Mutations in a minibinder designed against PTS sugar transporter subunit IIA

The target was PTS sugar transporter subunit IIA from Desulfomicrobiaceae.

Target sequence: MQFSEFLHPSHVLPELSARTKTEVLAELVRPVIPLFPSVSPEAVVQILLERERLGSTAIGDGIAIPHGNVDGLDHIAVVVGRSTQGVEFDSVDHKPVHIITLVLAPAGGAGMHLKVLASLARLLRDVNFRQSFLSAPPSQLFELMTSYPLA

Starting binder sequence: MSEREREERRLRERIREALREIAEVLEHFAEEARESAEAIRARAARVRELSSEELAEMVRDIIEEIQAVYNFYASELRYYMRRLEEAMRRLAQ

The two are predicted to dock like this:
Amino acid sequence: MQFSEFLHPSHVLPELSARTKTEVLAELVRPVIPLFPSVSPEAVVQILLERERLGSTAIGDGIAIPHGNVDGLDHIAVVVGRSTQGVEFDSVDHKPVHIITLVLAPAGGAGMHLKVLASLARLLRDVNFRQSFLSAPPSQLFELMTSYPLA
Amino acid sequence: MSEREREERRLRERIREALREIAEVLEHFAEEARESAEAIRARAARVRELSSEELAEMVRDIIEEIQAVYNFYASELRYYMRRLEEAMRRLAQ
Repeated sequence: MQFSEFLHPSHVLPELSARTKTEVLAELVRPVIPLFPSVSPEAVVQILLERERLGSTAIGDGIAIPHGNVDGLDHIAVVVGRSTQGVEFDSVDHKPVHIITLVLAPAGGAGMHLKVLASLARLLRDVNFRQSFLSAPPSQLFELMTSYPLA
Repeated sequence: MSEREREERRLRERIREALREIAEVLEHFAEEARESAEAIRARAARVRELSSEELAEMVRDIIEEIQAVYNFYASELRYYMRRLEEAMRRLAQ
């Protein structure tokens, strides 16, 4: 899957400033606020935190894929963030996360967002992709996300 | 309809939705597990062609891949199972 359909260059945050789960979710939501003007950014963060409360989306190897359904969206939105210092995200391996991809989906669109989530998980678990993404200059991150060859 | 009856109807709908999502997650997991098994079998056929260093790297990569696939689907399943438990707890009250 190529993520150019879901990822805008302005939705790539090359160095997250947040250090905690709540802070990073607020930071990741900021670029996509215009996509859901009828729902406050704070409400979106609460949807994401409620999903996290019942099971962390930080699945090991320094990656997390926070996600949630938002009323008012008519398409899936993806935001990608990198943190050199790491974010406390309650990972299953108890380590900080360094690559965090937010996925917001329309309410009632069951199944579509799962395909996107599974594809992101597949990309992010590729050790060569993670190494390239973590070492790349900020200007190359969008191309890496959208053009990385998976076998 | 009373307030209690409306709450019970809402809780039953949450349960129905969570069960449907669990089934979808399991279907996606089965598909990805089948693909992983096929890829692992292909790698196994090449073991004799690899140096000890190449083999150690391949084995490490396979183990990490399996763990990541499992962790992703376990996270999705855990979320919906806990939603079921919460909804059932509220229905019992």

Nothing was measured experimentally; all structures and effects on binding were predicted by a model.

1. Engineered into the starting design, which served as the first baseline, V69L and R83A left predicted binding about the same. In binder helix 2, leucine at position 69 rested against target R125 as valine had, and A83 gave up only a glancing contact with target L54. A salt bridge appeared between binder E64 and target R130, with no evident net benefit. Neither mutation was kept.

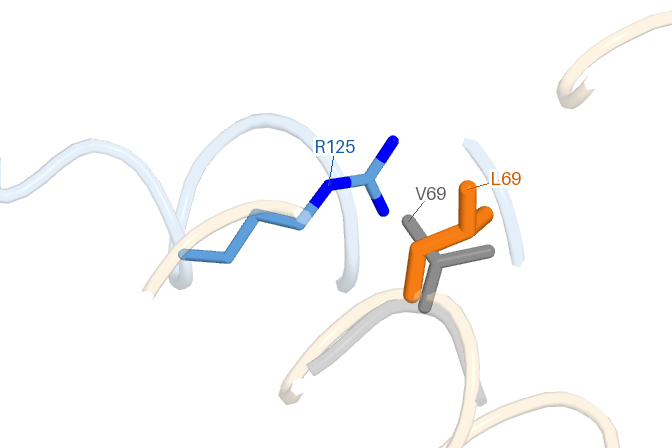
V69L beside target R125, with the old side chain in gray, the new one in orange and the target in blue. In every panel, a dashed line is a polar contact in that particular model; the text goes by what most predictions agree on, which may be fewer bonds.

2. According to the model, V25S with E35G likely diminished binding. In binder helix 1, V25 had packed against target L114, which the smaller, polar serine scarcely reached. Glycine removed the salt bridge from binder E35 to target R122, and it also tends to destabilize helices. Either mutation could have accounted for the decline, and the baseline was retained.

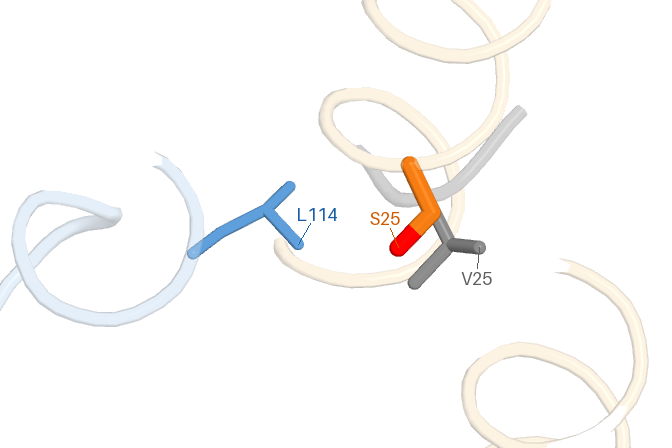
V25S beside target L114.

3. For F72I with R82W, the predicted outcome was a loss of affinity. Binder F72, in helix 2, had spanned a nonpolar patch of target I59, L117, A118 and A121, of which isoleucine reached only L117. Tryptophan still lay against target L54 but lacked the arginine's hydrogen bond to its backbone. The binder shifted, and its E32 parted from target R125. Poorer coverage of the patch was a plausible cause, although the two effects were not separated. Both mutations were dropped.

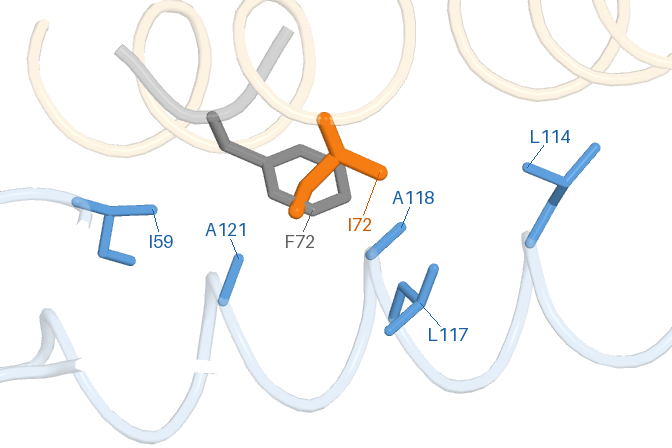
F72I with target I59, L114, L117, A118 and A121.

4. Swapped into the baseline, E64I and F72H severely impaired modelled binding. Binder E64 had only brushed target D61, whereas binder F72 had covered the nonpolar patch. The model could not place this variant reliably, so its contacts were unknown. A more polar histidine ring may have suited the patch poorly, but a contribution from E64I could not be excluded. The baseline stood.

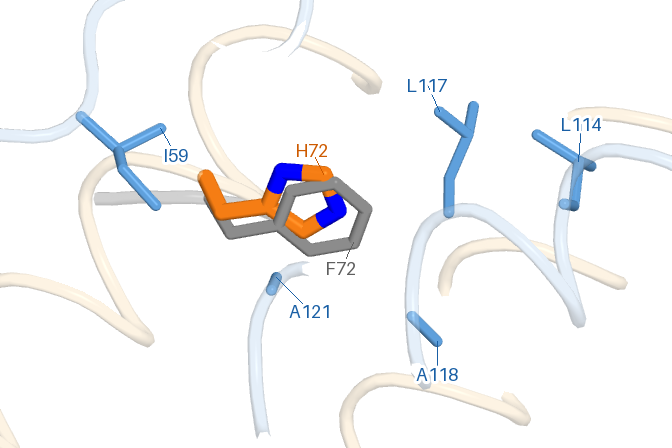
F72H with target I59, L114, L117, A118 and A121.

5. Introducing E21M and S36E raised predicted binding. Both lay in binder helix 1. E21 had hardly touched target A110, while methionine settled against target G111, where the absence of a side chain leaves the backbone accessible. Binder S36 had made no lasting contact, while the longer, acidic glutamate formed a salt bridge with target R125. Added packing and charge pairing may both have helped, and this variant became the baseline.

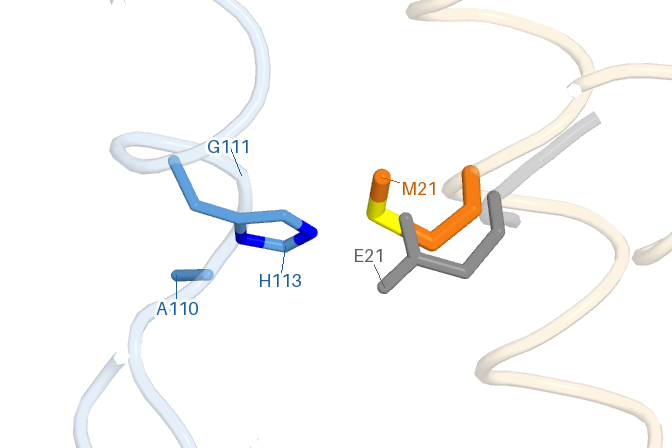
E21M with target A110, G111 and H113.

6. Once L26M and E64S were in the sequence, computed affinity was essentially unchanged. Position 26 in binder helix 1 made no persistent contact as either leucine or methionine. In helix 2, E64 had grazed target D61 and R130, and serine formed a hydrogen bond to that aspartate. The new bond brought no evident advantage in this pairing, and neither mutation was carried forward from this round.

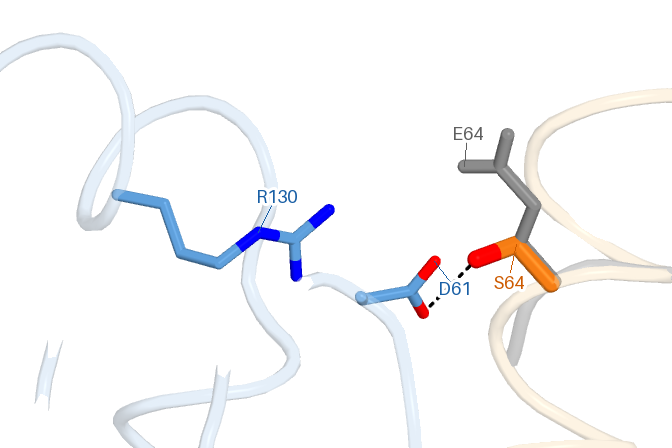
E64S with target D61 and R130.

7. Built into the baseline, E32I and E35K greatly loosened predicted binding. Binder E32 had formed salt bridges with target R122 and R125, and binder E35 with R122. Isoleucine only skimmed R122, and lysine found no stable partner. The binder moved, bringing its E36 and E65 to target R122 but pulling its N71 away from target I59. Replacing acids with a nonpolar and a basic residue probably spoiled the charge match with these arginines. The pair was discarded.

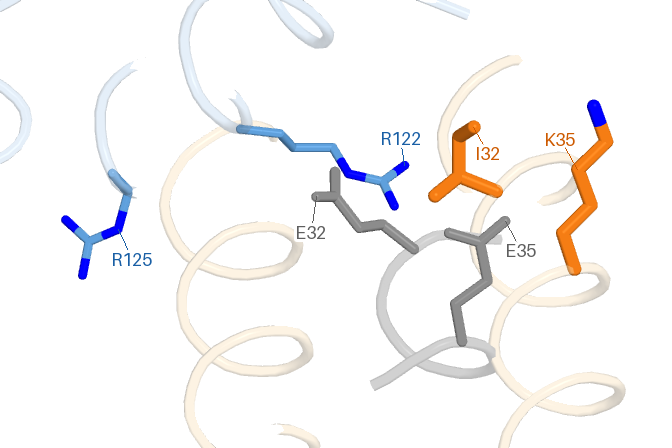
E32I and E35K with target R122 and R125.

8. The model indicated that A68E with E86K likely weakened binding by a wide margin. In binder helix 2, glutamate kept the alanine's packing against target R125 and added a salt bridge to it, while position 86 had no regular contact before or after. However, the binder was displaced, and its E32 and E35 lost their respective bridges to target R125 and R122. The new bridge may thus have come at the expense of existing ones. The baseline was kept.

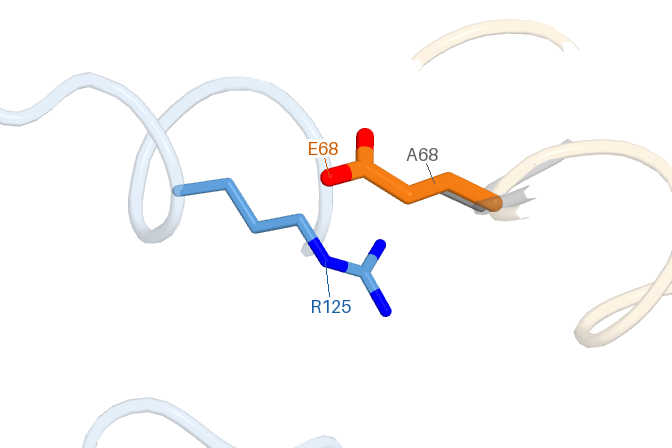
A68E beside target R125, with the old binder superimposed on the new pose.

9. For R20N with E32D, the prediction was no appreciable change in affinity. Asparagine gave up the contact between binder R20 and target A110. The shorter acid at position 32 held its salt bridge to target R125 but not to R122, and binder D61 came to rest against target V127. Together with round 7, this suggested that charge mattered more than side-chain length in this part of helix 1. Neither mutation was adopted.

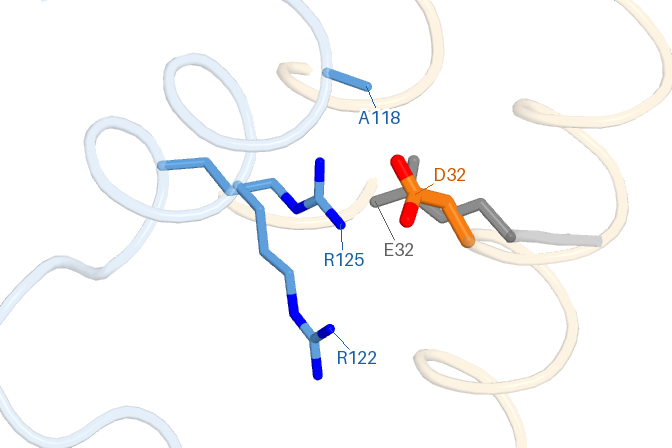
E32D with target A118, R122 and R125.

10. Substituted into the baseline, V69E and S75Y sharply reduced modelled binding. Binder V69 had leaned on target R125, and binder S75 had hydrogen-bonded to target R51 and the backbone of S56. No dependable bound arrangement emerged for the variant. Tyrosine may have been too bulky for a site so near the target backbone, or glutamate may have disturbed packing that both valine and leucine supported. Both mutations were set aside.

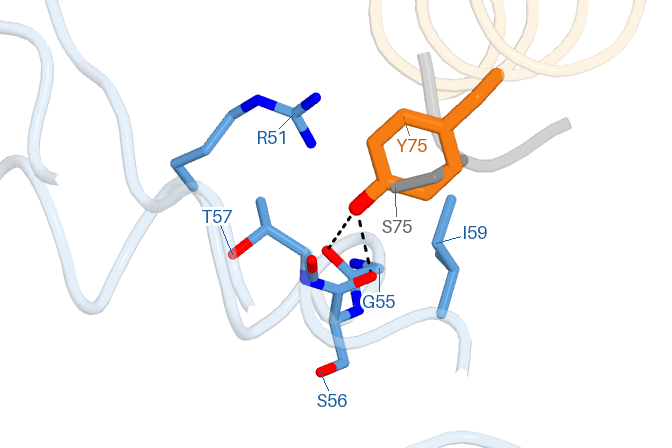
S75Y with target R51, G55, S56, T57 and I59.

11. Introducing E64S and A68V increased predicted binding. Serine replaced the glutamate's faint contacts with hydrogen bonds to target D61 and R130. Valine kept the alanine's contact with target R125 and also reached target I59 and I63. Elsewhere, binder M21 gained packing against target L114, while binder E32 lost its bridge to target R122. Because E64S had brought no gain alongside L26M in round 6, fuller nonpolar packing by valine was the likelier explanation, although the serine's bond to R130 was also new. Both mutations entered the baseline.

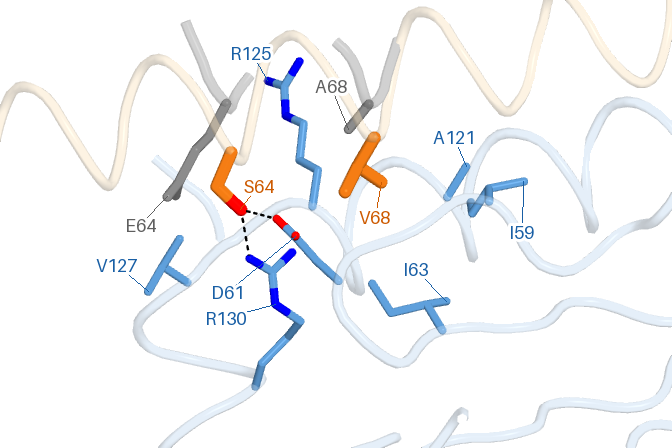
A68V and E64S with target I59, D61, I63, A121, R125, V127 and R130.

12. With R20L and Y79D in place, computed affinity was lower. Leucine lost the packing and backbone hydrogen bond that binder R20 had made with target A110. Binder Y79, in helix 2, had lain across target R51 and L54; aspartate formed a salt bridge with R51 but no longer reached L54. Binder M21 and V68 also lost touch with target G111 and I59, respectively. The tolerance of R20N in round 9 pointed tentatively to the missing aromatic ring as the cause. The baseline was unchanged.

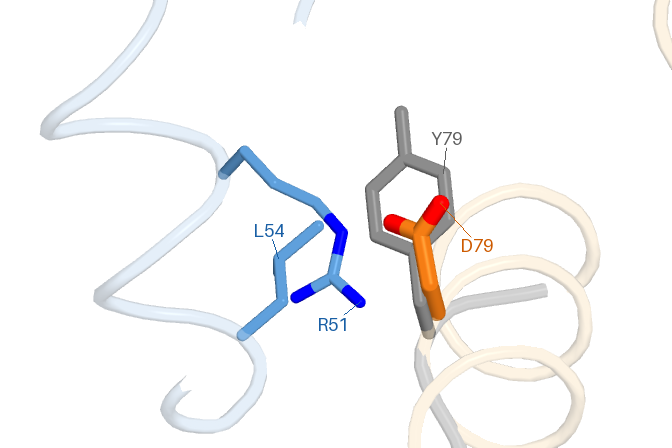
Y79D with target R51 and L54.

13. Engineered into the baseline, E24L and I66T tightened predicted binding. Binder E24, in helix 1, had made only marginal contact with target G111 and L114, whereas leucine packed against both, in keeping with their nonpolar character. Position 66 did not steadily engage the target in either form, but neighbouring binder E65 now lay against target R125 and D126, despite sharing the aspartate's charge. Leucine offered the more direct explanation, though an indirect effect of threonine remained possible. Both were carried forward.

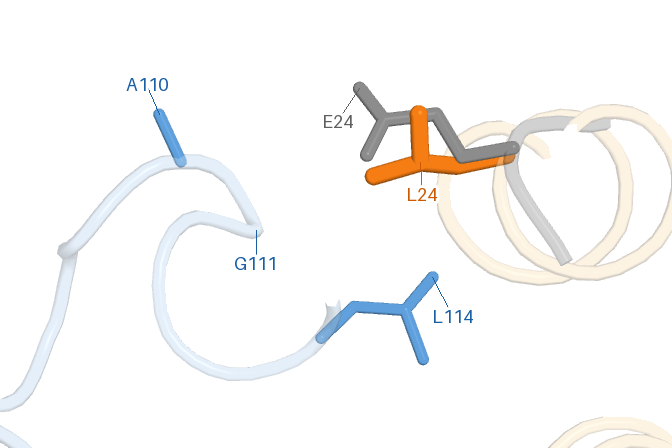
E24L with target A110, G111 and L114.

14. By the model's account, H28E with E32D likely had little effect on binding. Binder position 28 exchanged packing against target L114 for a salt bridge with target K115 and contact with A118. Binder D32 bridged to both target R122 and R125, where glutamate had bridged only to R125. Binder L24, however, lost contact with target L114, so the added charge pairs may have been offset by lost packing. The baseline was retained.

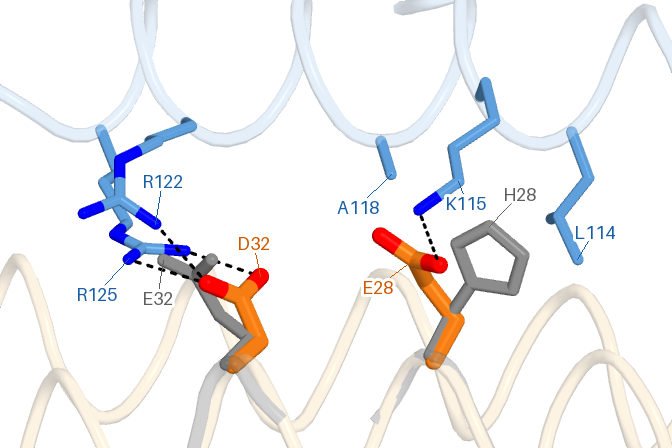
H28E and E32D with target L114, K115, A118, R122 and R125.

15. For A39I with E76L, the predicted outcome was roughly equal affinity. Binder position 39 went from no sustained contact to a light touch on target R125. Binder E76, in helix 2, had made a salt bridge with target R51 and a hydrogen bond to H67; leucine merely grazed these and target L114 and L117. Binder F72 gained contact with target I65, while binder V68 lost target I59. The contacts did not clearly explain why the polar bonds were dispensable. Neither mutation was kept.

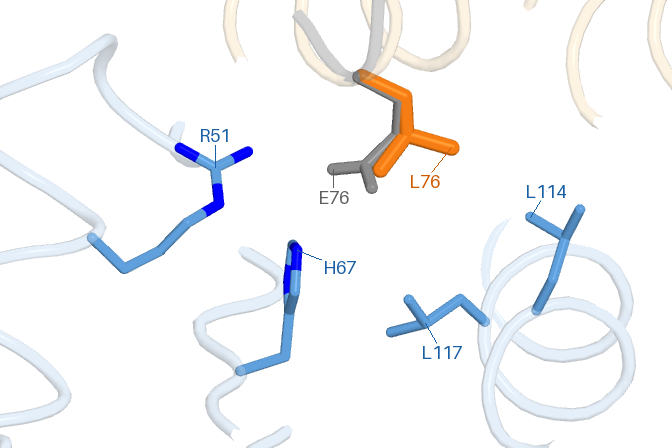
E76L with target R51, H67, L114 and L117.

16. Swapped into the baseline, F72I and R83N strongly impaired predicted binding. Isoleucine retained the phenylalanine's contacts with target A118 and A121 but not I59 or L117, while asparagine touched target L54 as arginine had. The binder repositioned, and its M21 and L24 left target G111 and L114, respectively. As in round 3, the shorter, branched side chain appeared unable to span the patch, and the tolerance of R83A in round 1 also pointed toward position 72. The pair was rejected.

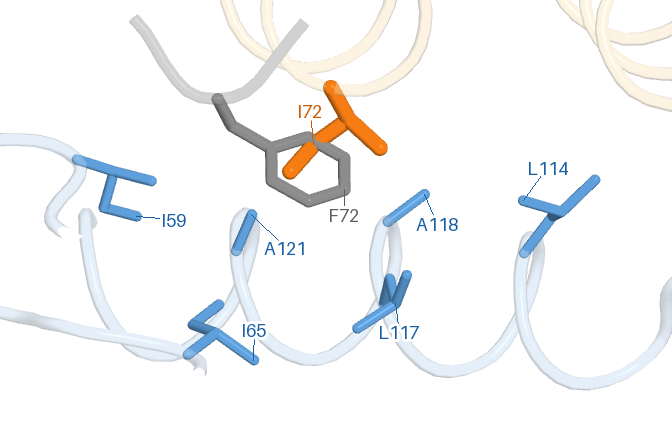
F72I with target I59, I65, L114, L117, A118 and A121.

The best design overall came from round 13. It carried E21M, E24L, S36E, E64S, I66T and A68V, had a confidently modelled interface, and was predicted to bind far better than the starting design.

Final binder sequence: MSEREREERRLRERIREALRMIALVLEHFAEEAREEAEAIRARAARVRELSSEELAEMVRDIISETQVVYNFYASELRYYMRRLEEAMRRLAQ

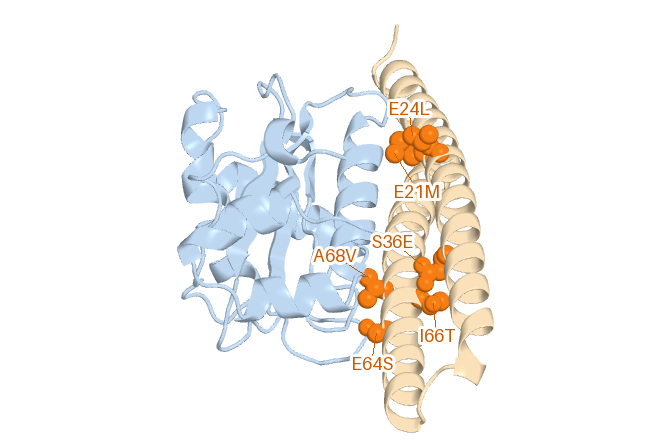
The final complex, with the target in pale blue, the binder in pale orange and the side chains that differ from the start as orange spheres.

Because mutations were made in pairs, preferences at single positions remained inferences. On binder helix 2, the predictions favored phenylalanine at 72 over target I59, L117, A118 and A121, and a compact nonpolar residue, valine, at 68 against target I59 and I63. They also favored serine at 75 beside the backbone of target S56 and tyrosine at 79 across target R51 and L54. Binder S64, N71 and R82 supplied hydrogen bonds whose separate value was not established. On helix 1, the predictions favored nonpolar residues at 21, 24 and 25 facing target G111 and L114, and acids at 32, 35 and 36 facing target R122 and R125, with either aspartate or glutamate accepted at 32.

The predictions disfavored variants that replaced binder F72, stripped acids from 32 or 35, put serine at 25 or a bulky ring at 75, or placed an acid at 68, 69 or 79. Binder positions 26, 28, 39 and 76 tolerated the replacements tried. A new salt bridge did not reliably improve predicted binding, whereas every improved design added nonpolar packing while keeping the binder seated as before.